# Fitting a nanobody to a hydrogenase maturation protease

A surface that mixes exposed hydrophobic side chains with charged ones poses a double problem: a binder has to cover the nonpolar groups while compensating any polar group it deprives of water. The site studied here, on a hydrogenase maturation protease from Actinomadura, was such a surface.

Target sequence: MTRSHPAARSGTVLVAGIGNVFNGDGGFGVEVARRLRRRPLPEGVDVTDFGIRSTDLMYALGADYRTVVLVEAAARGLVPGTVSLVEPVGGLGEAGHPLDPVRLAREDGRVPARTLLVACEPAERAAHPPWEMTLSRPVAAAVAEAVRLVEMLVARETGRLLAGTPA

Starting nanobody: DVQLVESGGGLVQAGGSLRLSCAASGFDPDVYLMYWGRQAPGKGREWVSGISTDLGQTAYAKSVKGRFTISRDNAKNTLYLQMNNLKPEDTALYYCARPTGPGYKSLYWGQGTQVTVSS

Predicted starting complex, target first:
Amino acid sequence: MTRSHPAARSGTVLVAGIGNVFNGDGGFGVEVARRLRRRPLPEGVDVTDFGIRSTDLMYALGADYRTVVLVEAAARGLVPGTVSLVEPVGGLGEAGHPLDPVRLAREDGRVPARTLLVACEPAERAAHPPWEMTLSRPVAAAVAEAVRLVEMLVARETGRLLAGTPA
Amino acid sequence: DVQLVESGGGLVQAGGSLRLSCAASGFDPDVYLMYWGRQAPGKGREWVSGISTDLGQTAYAKSVKGRFTISRDNAKNTLYLQMNNLKPEDTALYYCARPTGPGYKSLYWGQGTQVTVSS
């Protein structure tokens, strides 16, 4: 009920890193989130690495955040390493995804006012033991670009929300 | 300076349990993965388990899944491997490891701790 929480708990924008860090390019979203946590960000921005914890993400989507920026590797048929900004409709994936956190949060009746996806096209690679698999060269090169894109997005979102005017 | 020091190995009968520890020093904020690996006599090193140091996300080799549990104590900067239902084929020198070097393409290993499982 209180609105005077300390700055660490008063976030209005969430950046959520998603992916399996033991599956090559699946670590993209977590790597971007980790880099962002070490950078200066506007007040009201929380950065959380969810990894593959879709239930925890679902509950975070139902919290009081006005904007959520999801960061993940997602195959979209583009050149590997391509970074895209997407506004998902109805969920992160299509209707057939069994653990779509956005769909589950919507069914629970709590959805952020705005959800954005920063996606990176993964490279196709043969399976190797996890400690021999790092981000592929094109995806690793894309991390810095994604960090800058997310920084721009969160700066714009916090500026918009502080102005008090709905978009 | 990075140091990884493993302990907790020993001789144990089949079906028994051991808990390995890896004391880590030398902080690197860009490194968030740690691993356990093992090397049986005359064989190459085998990945056993991994953990994300800030997420608690874990993964296991098929041969140990359900029997081994990786964990970390963030306050002590210590990595653990709980090994239950040990089998003679688990006999090996066990190492903890972390990514290092340019692009994190290399691994830094400790000196290892011996686990010997008798039948």

Every structure and every effect on binding described here was predicted by computation, and none was measured. Each design was made from the template, meaning the best design so far, and compared with it. Positions run sequentially along each chain and do not follow an antibody numbering scheme.

The starting nanobody used all three binding loops. CDR1 lay across target V21 and F22 and the helix bearing E31, R34 and R38. CDR2 approached target D49 and I52, while CDR3 and the binder's framework residue W47 met target W131.

## CDR1 and the aromatic patch

Design 1 replaced Y with W at position 32 in CDR1, where the tyrosine had rested against target V21 and R34 and hydrogen-bonded to E31. Predicted binding was greatly reduced. No reliable pose emerged, but the bulkier indole probably could not reproduce the fit of the ring and its hydroxyl.

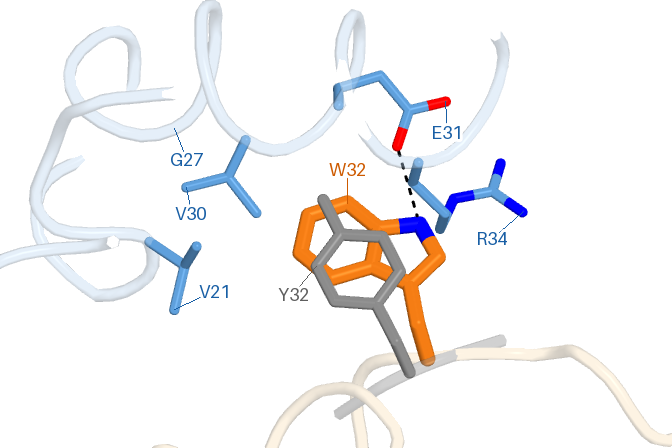
Y to W at position 32, with the old side chain gray, the new one orange, and target V21, E31 and R34 among the residues in blue. Dashes in these pictures mark polar contacts in a single prediction; only those that persist from model to model count as bonds in the text.

Design 2 made three CDR1 replacements: P to E at position 29, V to Y at position 31 and Y to V at position 35. The proline had formed a backbone hydrogen bond with target R38, the valine had grazed target R34, and the tyrosine had lain against target F22 and W131. The combination underperformed badly in silico and could not be placed with confidence. Losing a ring between two target aromatics was a plausible cause, although no replacement was tested alone.

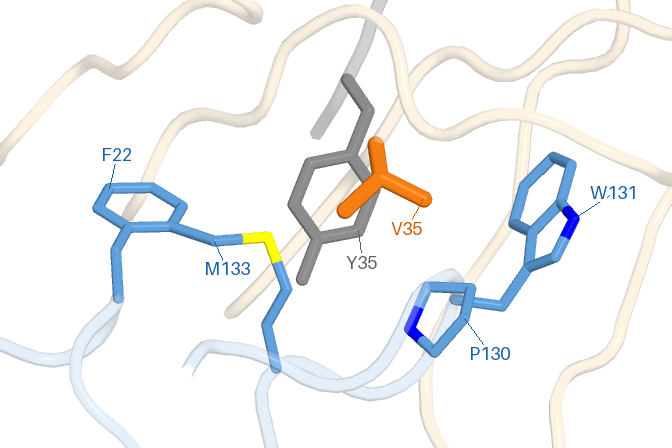
Y to V at position 35, with target F22, P130, W131 and M133.

Design 3 changed L to Y at position 107, a CDR3 residue in contact with target W131. The calculation disfavored it. The new contacts were uncertain, but a rigid phenol may have fitted against the indole less well than leucine did.

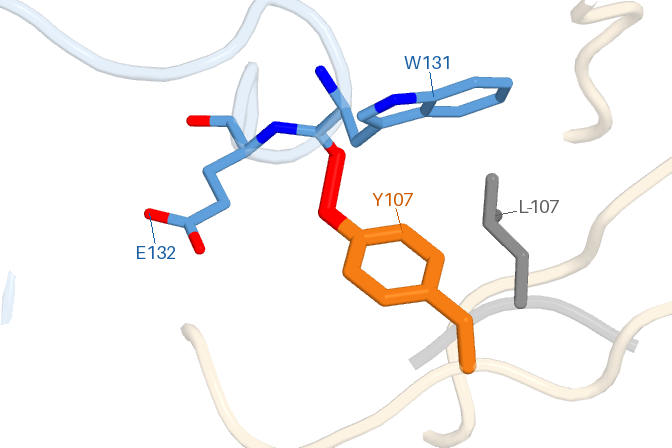
L to Y at position 107, beside target W131 and E132.

## CDR2 and the CDR3 contact with target W131

Design 4 altered CDR2 with S to P at position 52, L to E at position 55 and T to M at position 58. The leucine had packed against target V30 and D49, whereas the serine had only brushed target V21 and F22, and the threonine F22. By the score this design was far inferior, and its pose was unresolved. Glutamate may have been repelled by target D49, or proline may have distorted the loop.

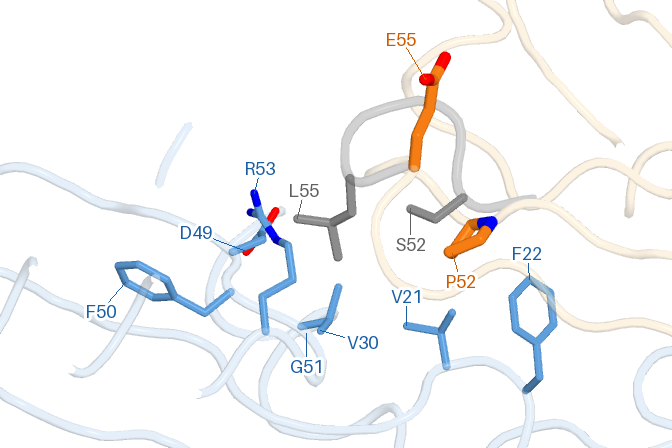
L to E at position 55 and S to P at position 52, overlaid on the template's pose near target V21, F22, V30 and D49.

Design 5 changed L to S at position 107, again replacing the leucine that touched target W131. Predicted binding was sharply reduced. There was no dependable structure to inspect, but a small polar side chain would be expected to leave much of the indole uncovered.

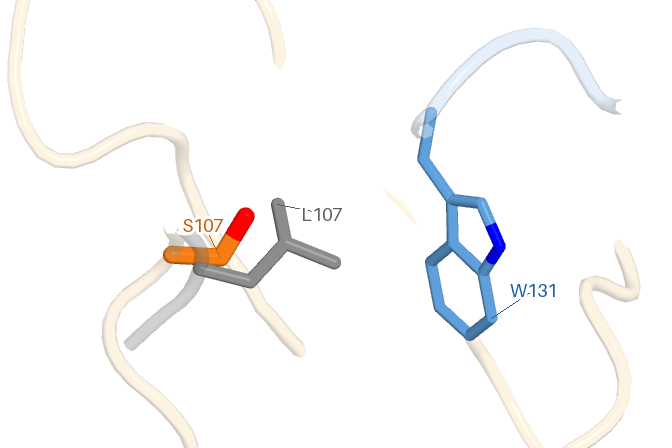
L to S at position 107, overlaid on the template's pose beside target W131.

Design 6 changed Q to E at position 57 in CDR2. The glutamine had hydrogen-bonded to the backbone of target G19 and V21 and contacted V21, F22 and I52. This design underperformed in silico, with no clear binding mode. Glutamate keeps the shape of glutamine but adds a charge and cannot donate hydrogen bonds, which may have mattered so near the target backbone.

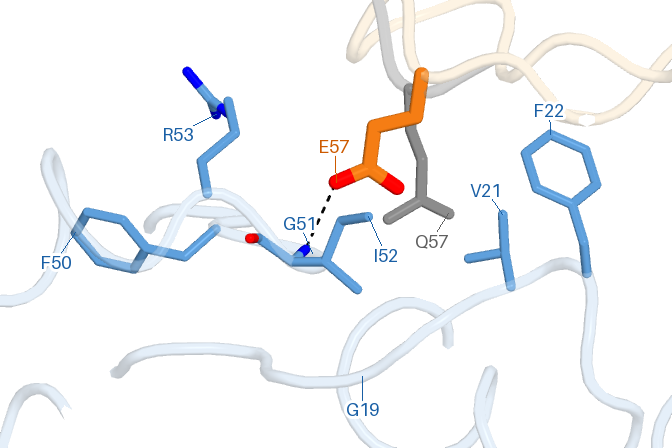
Q to E at position 57, with target G19, V21, F22 and I52.

Design 7 combined L to N at position 55, K to Y at position 105 and L to R at position 107. Binder L55 had contacted target V30 and D49, binder K105 had skimmed target T134, and binder L107 had met target W131. The calculation strongly disfavored the set and gave no trustworthy pose. Given the other results at position 107, arginine was a reasonable suspect.

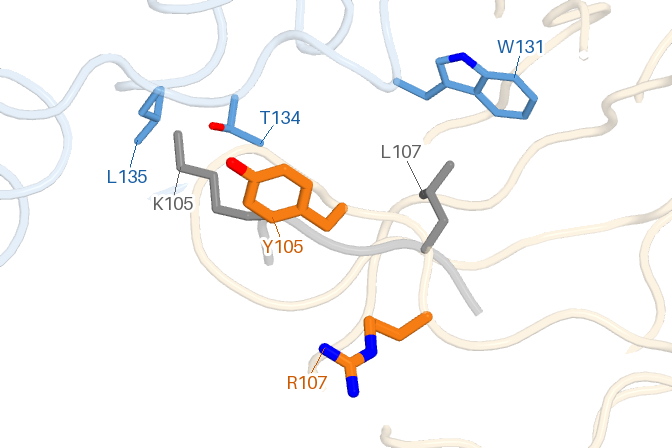
K to Y at position 105 and L to R at position 107, overlaid on the template's pose with target W131, T134 and L135.

## CDR2 beside target D49 and I52

Design 8 carried only L to N at position 55, where leucine had lain against target V30 and D49. Predicted binding was improved, and this design became the template. The asparagine hydrogen-bonded to target D49 while still packing against it, suggesting that an amide suited the carboxylate better than a hydrocarbon did. Nearby, binder Q57 lost its bond to the backbone of target G19 and gained one to N20. The result also pointed to the CDR3 replacements as the likely burden in design 7.

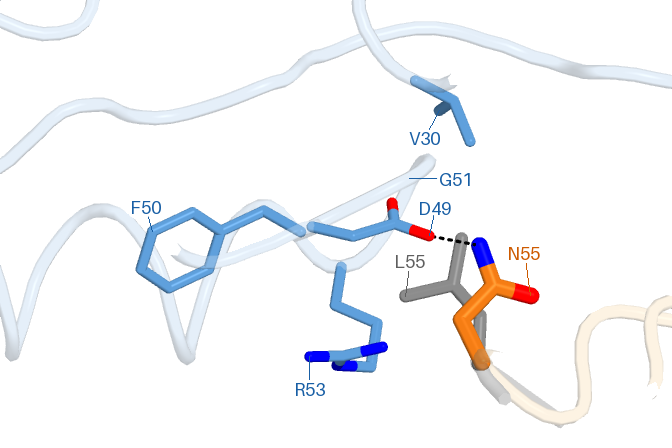
L to N at position 55, with target V30, D49 and R53.

Design 9 changed Q to F at position 57, whose glutamine now hydrogen-bonded to target N20 and leaned on F22. It proved far inferior by the score. No pose was well supported, but the ring offered no equivalent hydrogen bond and may have been too bulky.

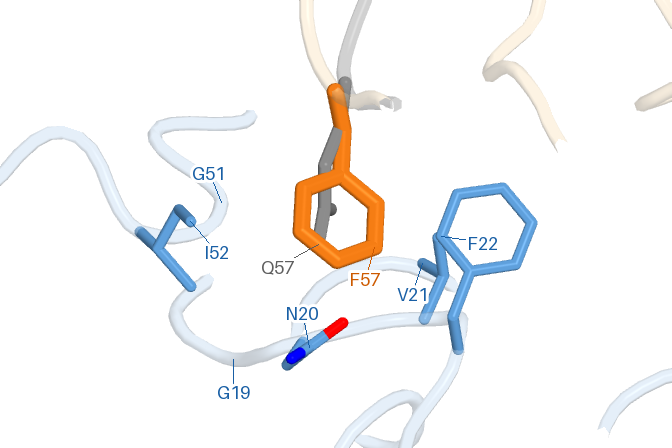
Q to F at position 57, overlaid on the template's pose near target N20, F22 and I52.

Design 10 made the replacement Q to D at position 57, removing the same partner of target N20 and F22. It underperformed severely in silico, leaving its contacts undetermined. On this template, the shorter side chain may have given up the glutamine's interactions without finding a partner for its charge.

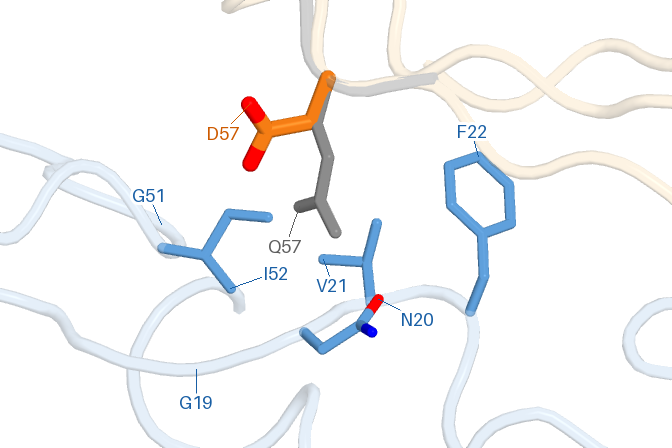
Q to D at position 57, overlaid on the template's pose near target N20, F22 and I52.

Design 11 changed Q to N at position 57, shortening the amide side chain that had reached target N20 and F22. The calculation heavily disfavored it. The geometry remained uncertain, but an amide alone was apparently not enough, and reach may have mattered in this setting.

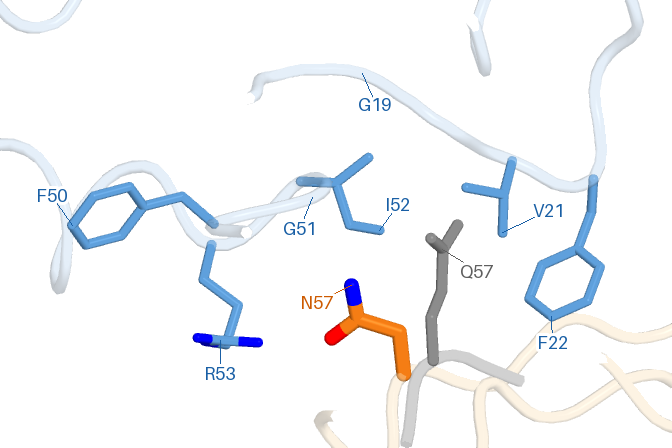
Q to N at position 57, with target G19, V21, F22 and I52.

## The loops around the helix bearing target E31

Design 12 introduced S to N at position 52, G to F at position 103 and Y to S at position 104. The serine had lightly touched target V21 and F22. In CDR3, the glycine had made no lasting contact and the tyrosine had grazed target T134. This design outperformed the template in silico, and all three replacements were carried forward.

The new phenylalanine packed against target E31, R35 and L135, while binder N52 and S104 made only glancing contacts. Elsewhere, binder R45 met target W131, and binder D30 lost a backbone hydrogen bond with target R34. The added aromatic packing was the likeliest explanation, though its contribution was not isolated.

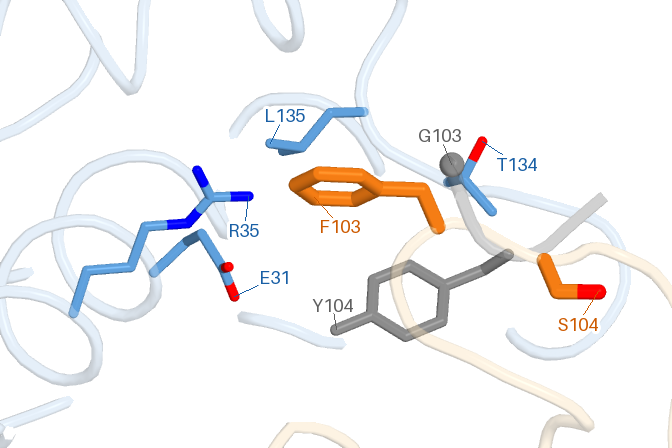
G to F at position 103 and Y to S at position 104, with target E31, R35, T134 and L135.

Design 13 combined V to T at position 31, Y to R at position 32 and F to M at position 103. The valine had brushed target R34, the tyrosine had bonded to target E31 while covering V21, V30 and R34, and the phenylalanine had contacted target E31, R35 and L135. Predicted binding was reduced.

The arginine formed a salt bridge with target E31 but sat against the like-charged R34. The methionine touched target A140 instead, the threonine made no steady contact, and binder P29 lost a backbone hydrogen bond with target R34. Repulsion and lost aromatic packing could both have contributed.

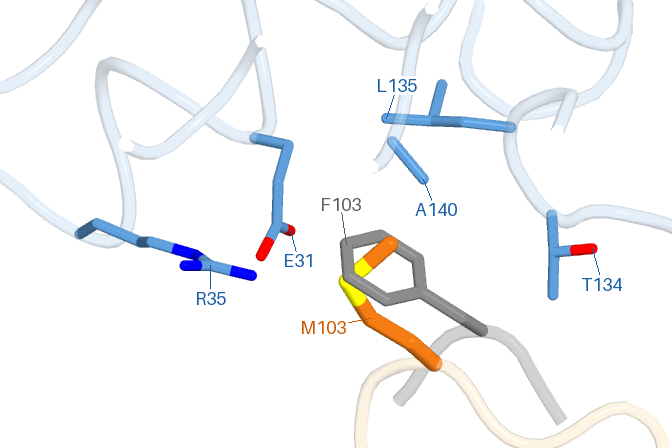
F to M at position 103, with target E31, R35, L135 and A140.

## CDR1 and CDR2 across the site

Design 14 made the replacements P to W at position 29, Y to F at position 35 and T to W at position 58. The proline had shared a backbone hydrogen bond with target R34, the tyrosine had contacted target F22 and W131, and the threonine had skimmed F22. The result was inferior by the score. Binder F35 kept both aromatic neighbors and added target P130, but binder W29 had no stable contact and W58 remained marginal. The lost hydrogen bond was one possible cause among the three changes.

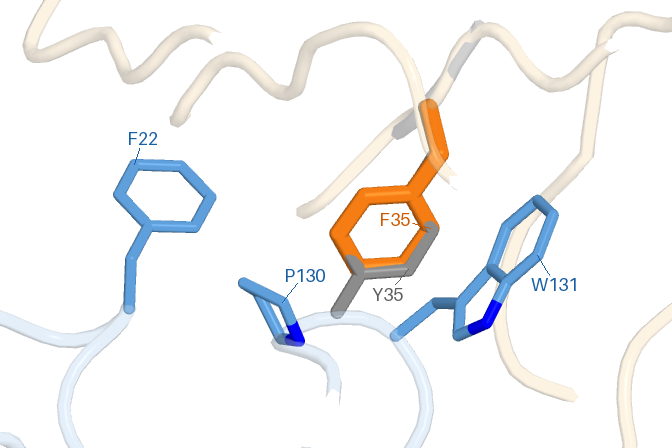
Y to F at position 35, with target F22, P130 and W131.

Design 15 changed Y to Q at position 32, removing the side chain that had covered target V21, V30 and R34 and bonded to E31. It was disfavored by the calculation. The glutamine scarcely reached target R34, which also lost its hydrogen bond with binder P29 and its salt bridge with binder D54. A new salt bridge from binder D30 to target R34, and packing of binder Q57 against target N20, apparently did not compensate.

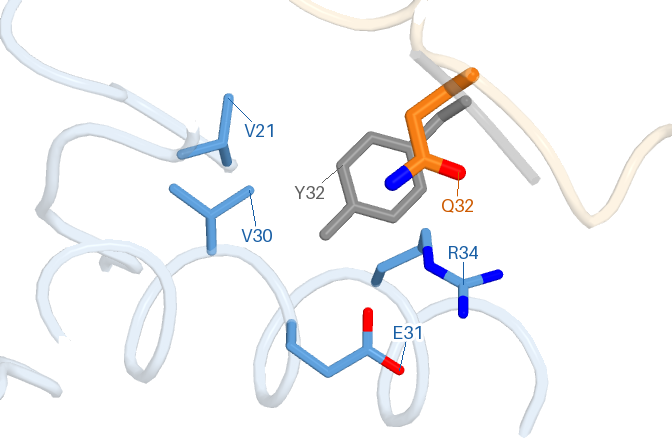
Y to Q at position 32, with target V21, V30, E31 and R34.

Design 16 changed Q to D at position 57, where glutamine had hydrogen-bonded to target N20 and contacted F22 and I52. Predicted binding was improved, and the replacement was kept. The aspartate packed against target I52, hydrogen-bonded to its backbone and formed a salt bridge with R53. Binder P29 gained a backbone hydrogen bond with target R38, while binder R45 left target W131.

The same replacement had been strongly disfavored in design 10, which differed only at positions 52, 103 and 104. Those changes may have shifted the binder enough for the carboxylate to find its partners.

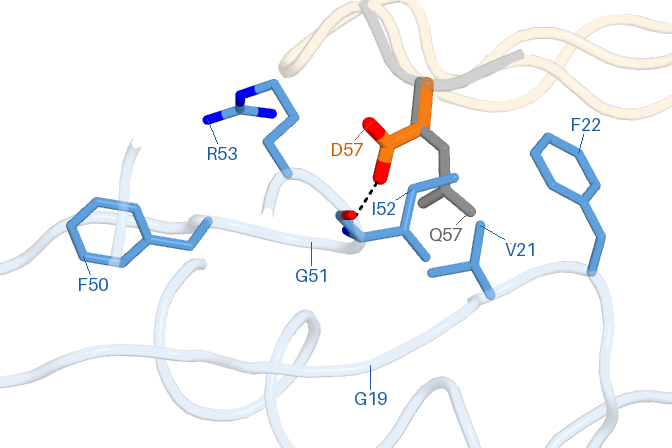
Q to D at position 57, with target F22, G51, I52 and R53.

## The whole interface

Design 16 was the best overall and far outperformed the starting nanobody in silico, with an interface predicted at moderate confidence. It carried the new binder residues N52, N55, D57, F103 and S104.

Final sequence: DVQLVESGGGLVQAGGSLRLSCAASGFDPDVYLMYWGRQAPGKGREWVSGINTDNGDTAYAKSVKGRFTISRDNAKNTLYLQMNNLKPEDTALYYCARPTGPFSKSLYWGQGTQVTVSS

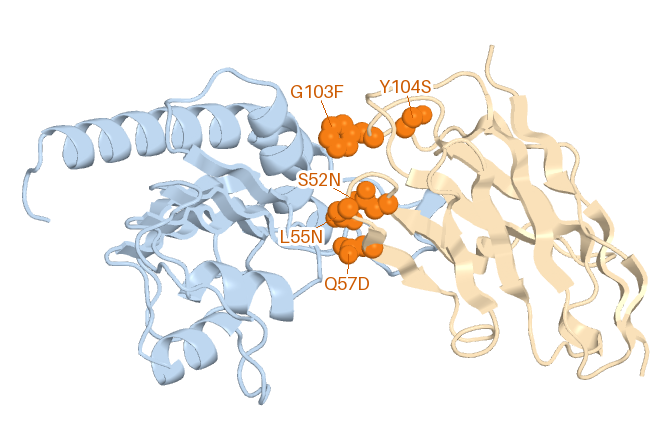
The final complex, with the target pale blue, the binder pale orange and the side chains that differ from the start as orange spheres.

The predictions favored nonpolar cover for target V21, F22, P130 and W131, supplied by binder L33, Y35, W47, A59, L107 and W109. Along the charged helix, they favored tyrosine at position 32 to bond with target E31, and the set of replacements that placed binder F103 against target E31 and L135. Binder P29 and D30 engaged target R38. In CDR2, they favored short polar side chains with specific partners: binder N55 for target D49 and, once N52, F103 and S104 were present, binder D57 for target I52 and R53.

The calculation argued against W or Q at position 32, Y or S at position 107, and E, F or N at position 57 on the templates tried. Aspartate at position 57 was also disfavored without its accompanying replacements, so a preference computed on one template could not be assumed to hold on another.